Designing a minibinder against a dienelactone hydrolase domain

A cysteine in a loop, with hydrophobic side chains for neighbors, marks the binding site on this target, a dienelactone hydrolase domain-containing protein from Pentapetalae. All structures and outcomes here are computed predictions, not experimental results.

Target sequence: MSGPQCCANPPTLNPNGGAGHVEKLGGLNAYVTGSPDSKLAVLLISDIHGYEAPNLRKLADKVAAAGFYVGVPDFFHGDPYVADGGKPLQEWIKDHGVDKGFEEAKPVIQALKSKGITSIGAAGFCWGAKVVVQLAKREFIQAAVLLHPSFVTVDDIKGVEVPLSILGAEIDRLSPPVLVKEFEEALNAKSGVDSFVKIFPKVAHGWTVRYNVEDETAVKAAEEAHQNLLEWFAKYVK

Starting binder, 72 residues: QTVEELMKIFKYMVQNPDMTMQDAQRLFDELGLDEDIKSAFMIVFYALAENDYDAEDDLENVEEFFRDFLNQ

Co-folded model of the target and the binder:
């Protein structure tokens, strides 16, 4: 089968990647990039492969270049999922539950506010989408993006209080198009919550951060989602 | 025995790679699975979807997961 990038294409992790650096943010190590003087921040909450994934850090630098202070926190405390790492994914997930991620994200939000940040967007990829959808309340952040979400339910979507974009893959067993359309219906029924939902053709779960950089078609497909993410945050994180 | 029944369902899921999360949830409802068991299967489905399980070692790891779950 030619076409979409395989969603099980794990990254080669690089702790020294990107234009930024690692520092503590709300008790977590975090890759940070962009001007520390910005009043606007974006959090990128990773998939299971964690915050050292090169394509995720490239996206963080791209968001920072658009004028945001960007943080990519380590929700896995140095224990990202590694294929052939001796721990099966179903066992790994027991140690790295999405509810723990949401609880650990709250001090990160507070740390950003303490730095003088006045407007916060958050984007979540796969595993991270479940964390972000729980953060999508007025008390925490001002705008959210979910990318090829995992573990997200219609009830999660009904609880969203801020502008939300959902960027889904046509080929996705975890959030198939039929489920993403149910999310869209739930969002359209809400009053006072702006939304943008798009199902991208010919791409698979994980395409926005697990693409092969040497595959021009895969890069273009990922960049389309990145552009939508940037436009969303430019509109609402002010 | 109960592990054997869960592994039978898991092997069916492996043999049906086009199955989505909604398809799996419908199957669990049709089989009358308890909510705790459905939750365990959702974890296993997630792992299958991310890793495309098919090897003998993968089956043993899933079986151990179910055994530990049922012994809680």
């Amino acid at each position: 089968m030619s076409g979409p990038q395989c969603c099980a294409n794990p990254p080669t992790l690089n702790p020294n990647g990107g234009a930024g650096h690692v520092e503590k943010l709300g008790g977590l190590n975090a890759y940070v990039t962009g001007s520390p003087d910005s009043k606007l921040a974006v959090l990128l909450i990773s998939d299971i492969h964690g915050y050292e994934a090169p394509n995720l850090r490239k996206l963080a630098d791209k968001v920072a270049a658009a004028g945001f202070y960007v943080g990519v926190p380590d929700f896995f405390h140095g224990d990202p999922y590694v294929a052939d790492g001796g721990k099966p994914l179903q066992e790994w997930i027991k140690d790295h539950g999405v509810d723990k991620g949401f609880e650990e994200a709250k001090p990160v939000i507070q740390a950003l506010k303490s730095k003088g940040i006045t407007s916060i967007g958050a984007a979540g990829f796969c595993w991270g989408a479940k964390v972000v959808v729980q953060l999508a309340k007025r008390e925490f952040i001002q705008a959210a993006v979910l990318l090829h979400p995992s573990f997200v339910t219609v009830d999660d979507i009904k609880g969203v209080e801020v502008p939300l974009s959902i960027l889904g893959a046509e080929i996705d067993r975890l959030s198939p198009p039929v489920l993403v359309k149910e999310f869209e219906e739930a969002l359209n029924a809400k009053s006072g919550v702006d939304s943008f939902v798009k199902i991208f053709p010919k791409v698979a779960h994980g395409w926005t951060v697990r693409y092969n950089v040497e595959d021009e078609t895969a890069v273009k497909a990922a960049e389309e989602a990145h552009q939508n993410l940037l436009e969303w945050f430019a509109k609402y994180v002010k | 025995q109960t592990v054997e029944e869960l592994m039978k369902i898991f092997k069916y899921m492996v043999q049906n790679p086009d199955m989505t999360m909604q398809d799996a949830q419908r199957l669990f409802d049709e089989l009358g699975l308890d909510e705790d068991i459905k939750s365990a299967f959702m974890i296993v489905f997630y792992a299958l979807a991310e890793n495309d399980y098919d090897a003998e070692d993968d089956l043993e790891n899933v079986e151990e997961f179910f055994r530990d779950f049922l012994n809680q």

The binder's third helix places Tyr46 against that cysteine, Cys126. Its second helix and the preceding loop meet the target between Arg173 and Glu182, while its fourth helix lies by target Pro88 to Lys94. Each design is built from, and compared with, the best design so far.

Does p.Glu50Asp improve, impair, or maintain predicted binding? It likely impairs it severely, and the swap is dropped. Binder Glu50, in helix 3, rests on target Leu89, hydrogen-bonds to His205 and forms a salt bridge with Arg210. With aspartate, the binder cannot be placed reliably. The charge is unchanged, so a side chain one carbon shorter probably fails to reach these partners.

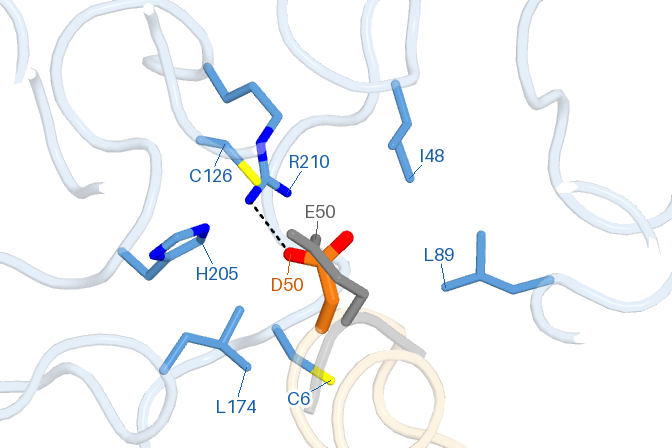
p.Glu50Asp, with the old side chain gray, the new one orange, and target residues including Leu89, His205 and Arg210 blue. Each close-up shows one of several predicted models, with close polar atoms joined by dashes; the text goes by what most predictions agree on, which may be fewer bonds.

Is the p.Pro17Thr variant predicted to bind the target more strongly? Yes, it appears to, and it becomes the best design so far. Binder Pro17, in a loop, makes a backbone hydrogen bond to target Arg173, which threonine only grazes. However, binder Thr20 now packs against target Arg173, binder Asn51 packs against target Tyr81, and binder Tyr53 hydrogen-bonds to the backbone of target Leu89. Removing proline's rigid ring may let the binder settle more closely.

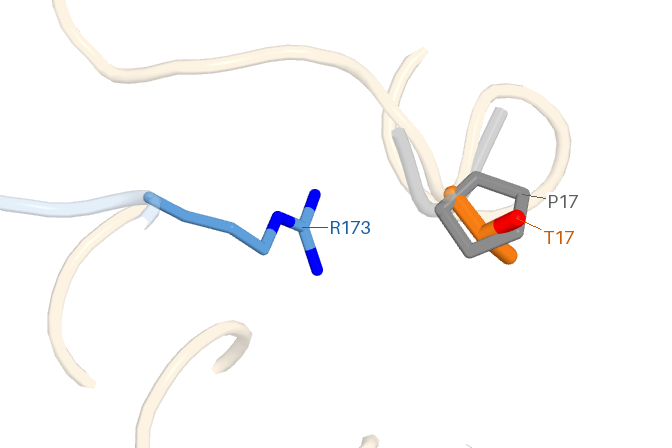
p.Pro17Thr beside target Arg173.

Say we put p.Met21Phe + p.Ala47Met into the binder: gain, loss, or no real change in binding? A large predicted loss, so neither swap stays. Binder Met21, in helix 2, shares a backbone hydrogen bond with target Arg173 and leans on Leu174. Binder Ala47, in helix 3, sits against target Leu89 and Gln90. No dependable complex emerges afterward. Either bulkier side chain could crowd the interface, and their effects cannot be separated.

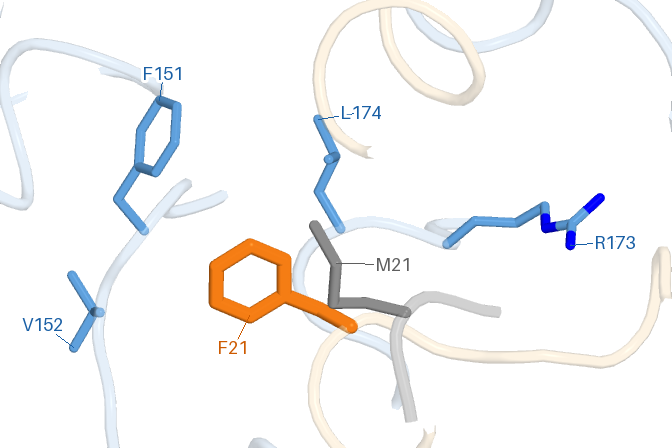
p.Met21Phe with target Phe151, Val152, Arg173 and Leu174.

Would you estimate that p.Asp52Ala improves, impairs, or maintains binding? It likely maintains predicted binding, and Asp52 stays. Neither residue at this binder loop position has a lasting target contact. Binder Thr20 and Met21 lose their packing with target Arg173 and Leu174, respectively, and binder Tyr53 loses its bond to target Leu89, apparently at little cost.

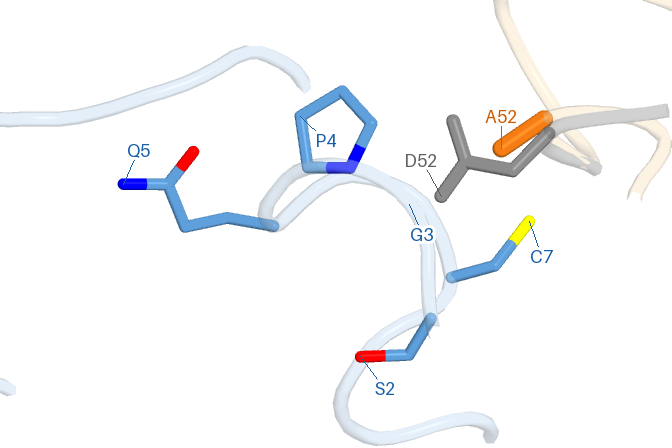
p.Asp52Ala with target Ser2, Gly3, Pro4, Gln5 and Cys7.

Is p.Ile43Asn predicted to strengthen binding? No, the design appears to bind more weakly and is set aside. Binder Ile43, in helix 3, lies against target Gln90 and Ile93, whereas asparagine keeps only Ile93. Some contacts form elsewhere, but others vanish, including that of binder Tyr46 with target Cys126. A polar amide probably covers this surface less well than a branched hydrocarbon.

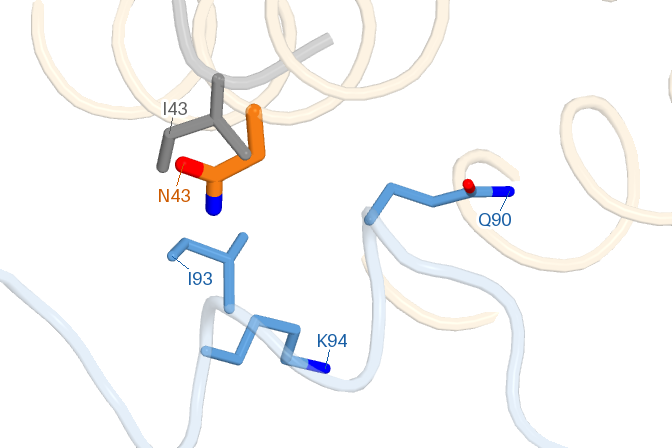
p.Ile43Asn with target Gln90, Ile93 and Lys94.

Say we engineer p.Tyr46Phe into the binder: gain, loss, or no real change? A predicted gain, and the swap is carried forward. Binder Tyr46 sits among target Ile48, Leu89, Ile93, Cys126, Ser150, Phe151 and Leu174. Phenylalanine keeps all but Ile93 in this design, and binder Glu50 gains contact with target Ile48. The pocket is mostly nonpolar, so removing the hydroxyl plausibly avoids the cost of stripping water from a polar group while preserving the ring's fit.

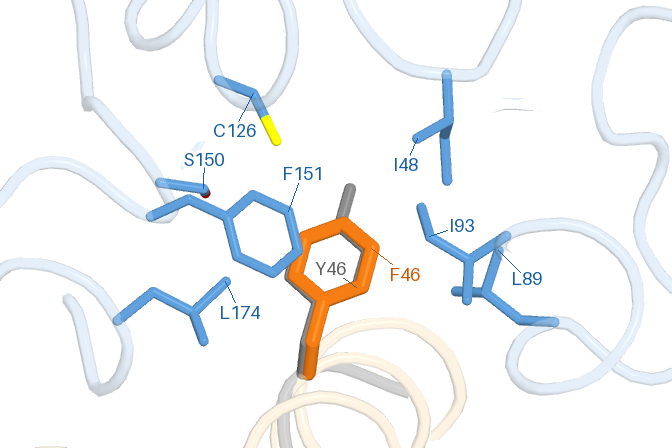
p.Tyr46Phe among target residues including Ile48, Cys126, Phe151 and Leu174.

Does p.Thr17Tyr + p.Phe46Ser improve, impair, or maintain predicted binding? It likely impairs it greatly, and both swaps are discarded. Beforehand, binder Thr17 brushes target Arg173 and binder Phe46 fills the pocket at target Cys126. Afterward, the binder's position is uncertain. A small, polar serine leaving the pocket empty is a plausible cause, although the tyrosine may contribute.

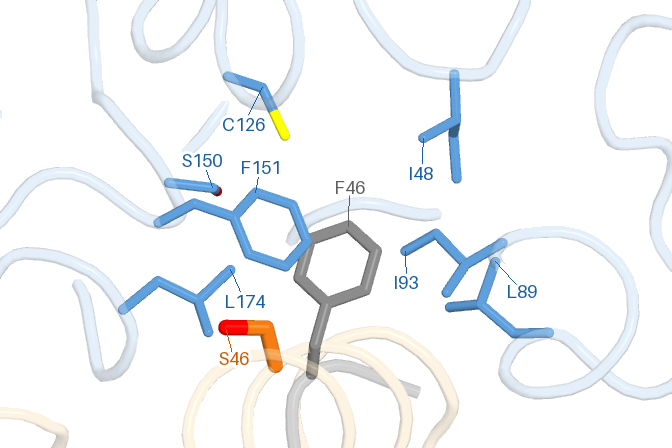
p.Phe46Ser among target residues including Leu89, Cys126 and Phe151.

Is the p.Phe65Arg variant predicted to bind more strongly? No, it appears to bind far more weakly, so Phe65 stays. This ring in binder helix 4 rests against target Gln90 and Lys94. Arginine meets target Pro88 instead, while binder Asn61 loses its own contact with that proline. A positive charge near target Lys94, together with the lost ring packing, may push the helix out of place.

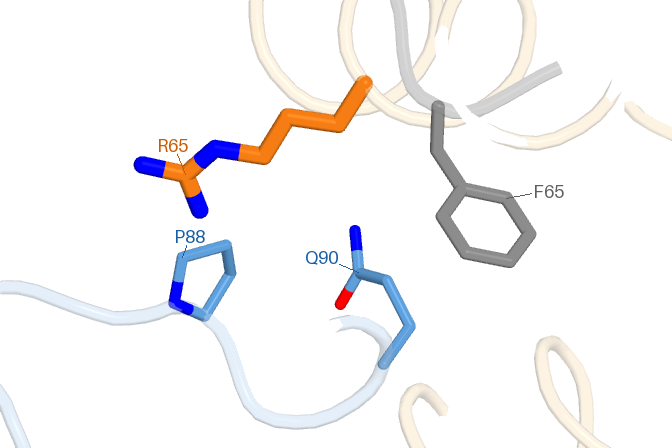
p.Phe65Arg with target Pro88 and Gln90, the old binder superimposed on the new pose.

Suppose the binder carries p.Gln25Arg: gain, loss, or no real change? No real change is predicted, and the swap is not kept. Binder Gln25, in helix 2, has no consistent partner, and arginine only just reaches target Thr153. The position seems too peripheral for this swap to matter.

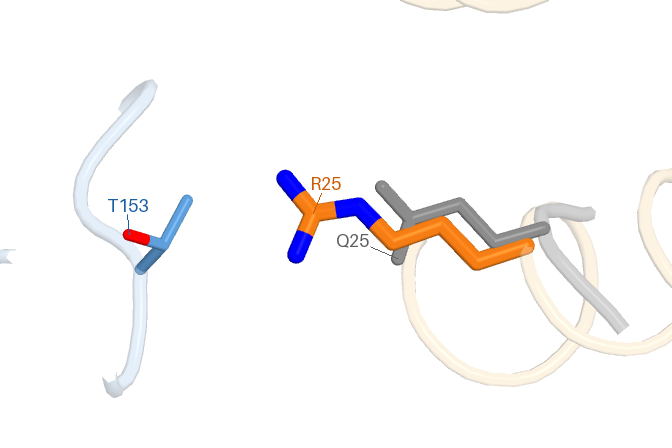
p.Gln25Arg beside target Thr153.

Is p.Thr20Asp expected to improve, impair, or maintain binding? It likely maintains it, and Thr20 remains. In this binder loop, both residues lie against target Arg173 and Pro176. A negative charge near arginine might look attractive, but no salt bridge appears, which may explain the lack of benefit.

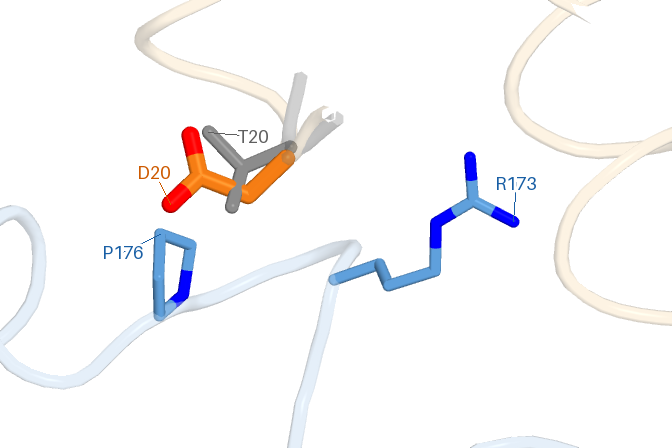
p.Thr20Asp with target Arg173 and Pro176.

Is p.Thr17Gln + p.Thr20Met predicted to tighten binding? No, the design appears to bind much more weakly and is dropped. In the binder's loop, Gln17 skims target Arg173 and Met20 meets target Arg173 and Pro176, just as the threonines do. Binder Gln22 loses contact with target Leu179, but the contacts do not account for so large a decline, and neither swap can be singled out.

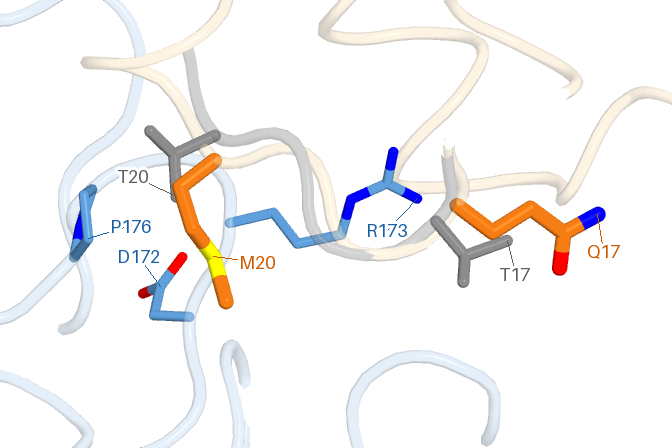
p.Thr17Gln + p.Thr20Met with target Asp172, Arg173 and Pro176.

Say we introduce p.Gln22Glu: gain, loss, or no real change in binding? The prediction shows no real change, so the swap is left behind. Binder Gln22, in helix 2, touches target Leu179. Glutamate keeps that contact while placing its negative charge near target Glu182. The similar shape presumably preserves the packing, and any repulsion seems tolerable.

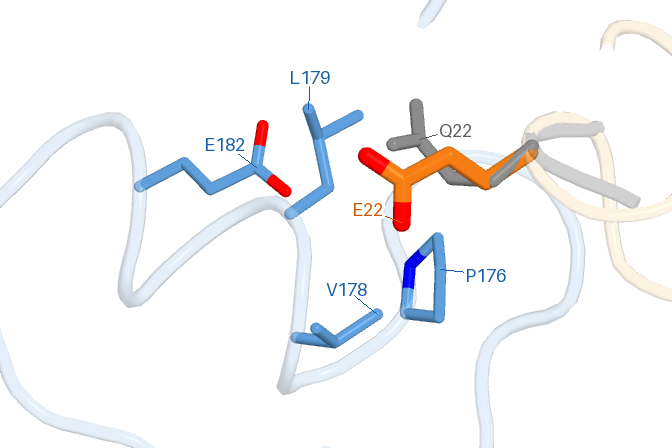
p.Gln22Glu with target Pro176, Val178, Leu179 and Glu182.

Does p.Phe46Asn improve, impair, or maintain predicted binding? It likely impairs it sharply, and Phe46 is retained. With asparagine replacing the binder's ring among target Ile48, Leu89, Cys126, Ser150, Phe151 and Leu174, no trustworthy bound arrangement is found. This swap comes alone, so it more directly suggests that the pocket needs a large nonpolar occupant.

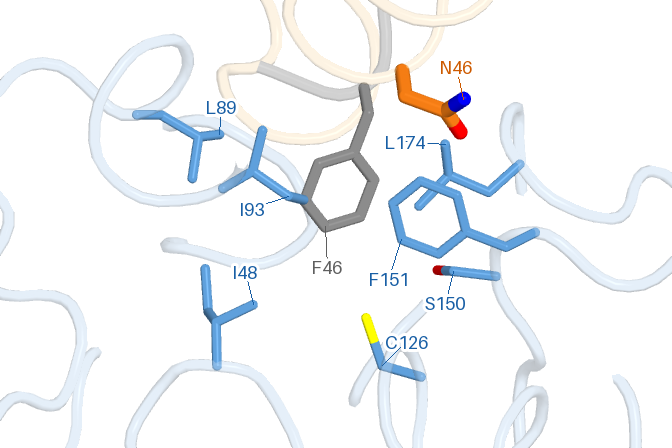
p.Phe46Asn among target residues including Ile48, Cys126, Ser150 and Phe151.

Is the p.Phe45Gln variant predicted to bind more strongly? No, it appears far weaker and is discarded. Binder Phe45, in helix 3, presses against target Arg173 and Leu174, while the glutamine design has no well-defined placement. An aromatic face can cover both leucine and arginine's long side chain, which a flexible amide probably does poorly.

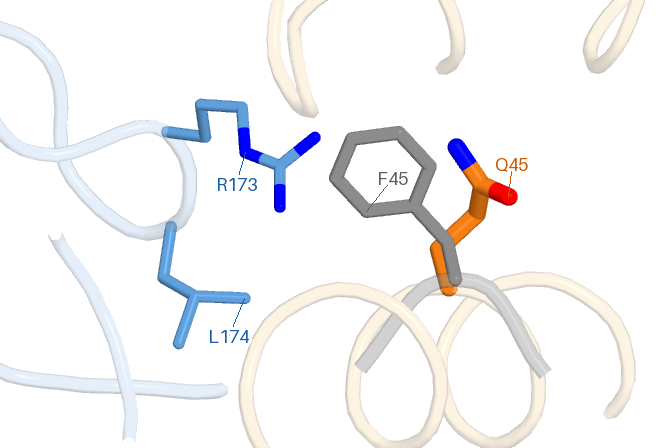
p.Phe45Gln with target Arg173 and Leu174.

Say we engineer p.Gln22Tyr + p.Met42Glu into the binder: gain, loss, or no real change? A predicted gain, and both swaps are kept. Where binder Gln22 touches only target Leu179, tyrosine spreads across Pro176, Val178, Leu179 and Glu182, and hydrogen-bonds to Glu182. In helix 3, binder Met42 has no stable partner, while Glu42 lightly brushes target Phe151. Binder Val44 also gains contact with target Gln90. A ring with a polar tip seems suited to a hydrophobic patch edged by an acid, but neither swap is tested alone, so the credit belongs to the pair.

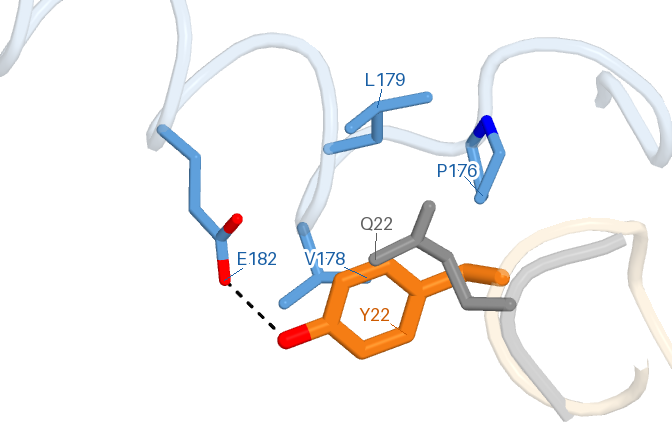
p.Gln22Tyr with target Pro176, Val178, Leu179 and Glu182.

The best design overall carries p.Pro17Thr + p.Gln22Tyr + p.Met42Glu + p.Tyr46Phe. It is predicted to bind far better than the starting design, and its interface is modelled with confidence.

Final binder: QTVEELMKIFKYMVQNTDMTMYDAQRLFDELGLDEDIKSAFEIVFFALAENDYDAEDDLENVEEFFRDFLNQ

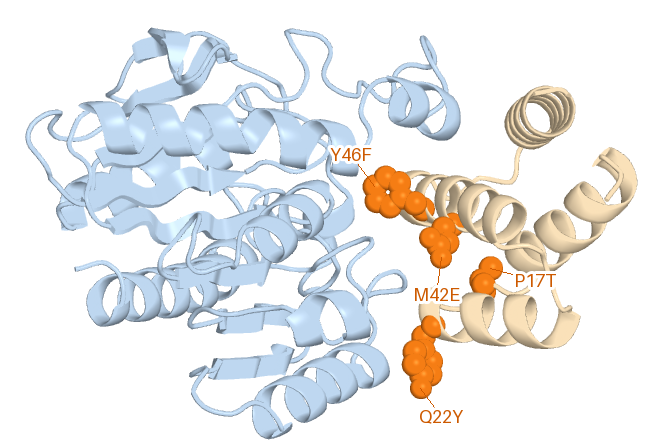
The whole final complex, with the target pale blue, the binder pale orange, and side chains that differ from the start as orange spheres.

Against this target, the predictions favor an interface carried by binder helix 3. Position 46 does best with phenylalanine in the pocket at target Cys126, ahead of tyrosine and far ahead of asparagine. Around it, they favor an aromatic ring at binder position 45 against target Arg173 and Leu174, a hydrophobic side chain at 43 against target Ile93, and glutamate's full reach from 50 to target Arg210.

On the flanks, the predictions favor binder Phe65 against target Gln90 and Lys94, threonine over proline at binder position 17, and binder Tyr22 by target Leu179 and Glu182, accompanied by binder Glu42. Charges added singly at binder positions 20, 22 and 25 bring no predicted benefit. The binder swaps to avoid are polar amides at 43, 45 or 46, a shorter acid at 50, and arginine at 65. Extra bulk at 21 and 47, or at 17 and 20, is also disfavored, though that evidence comes only from paired swaps.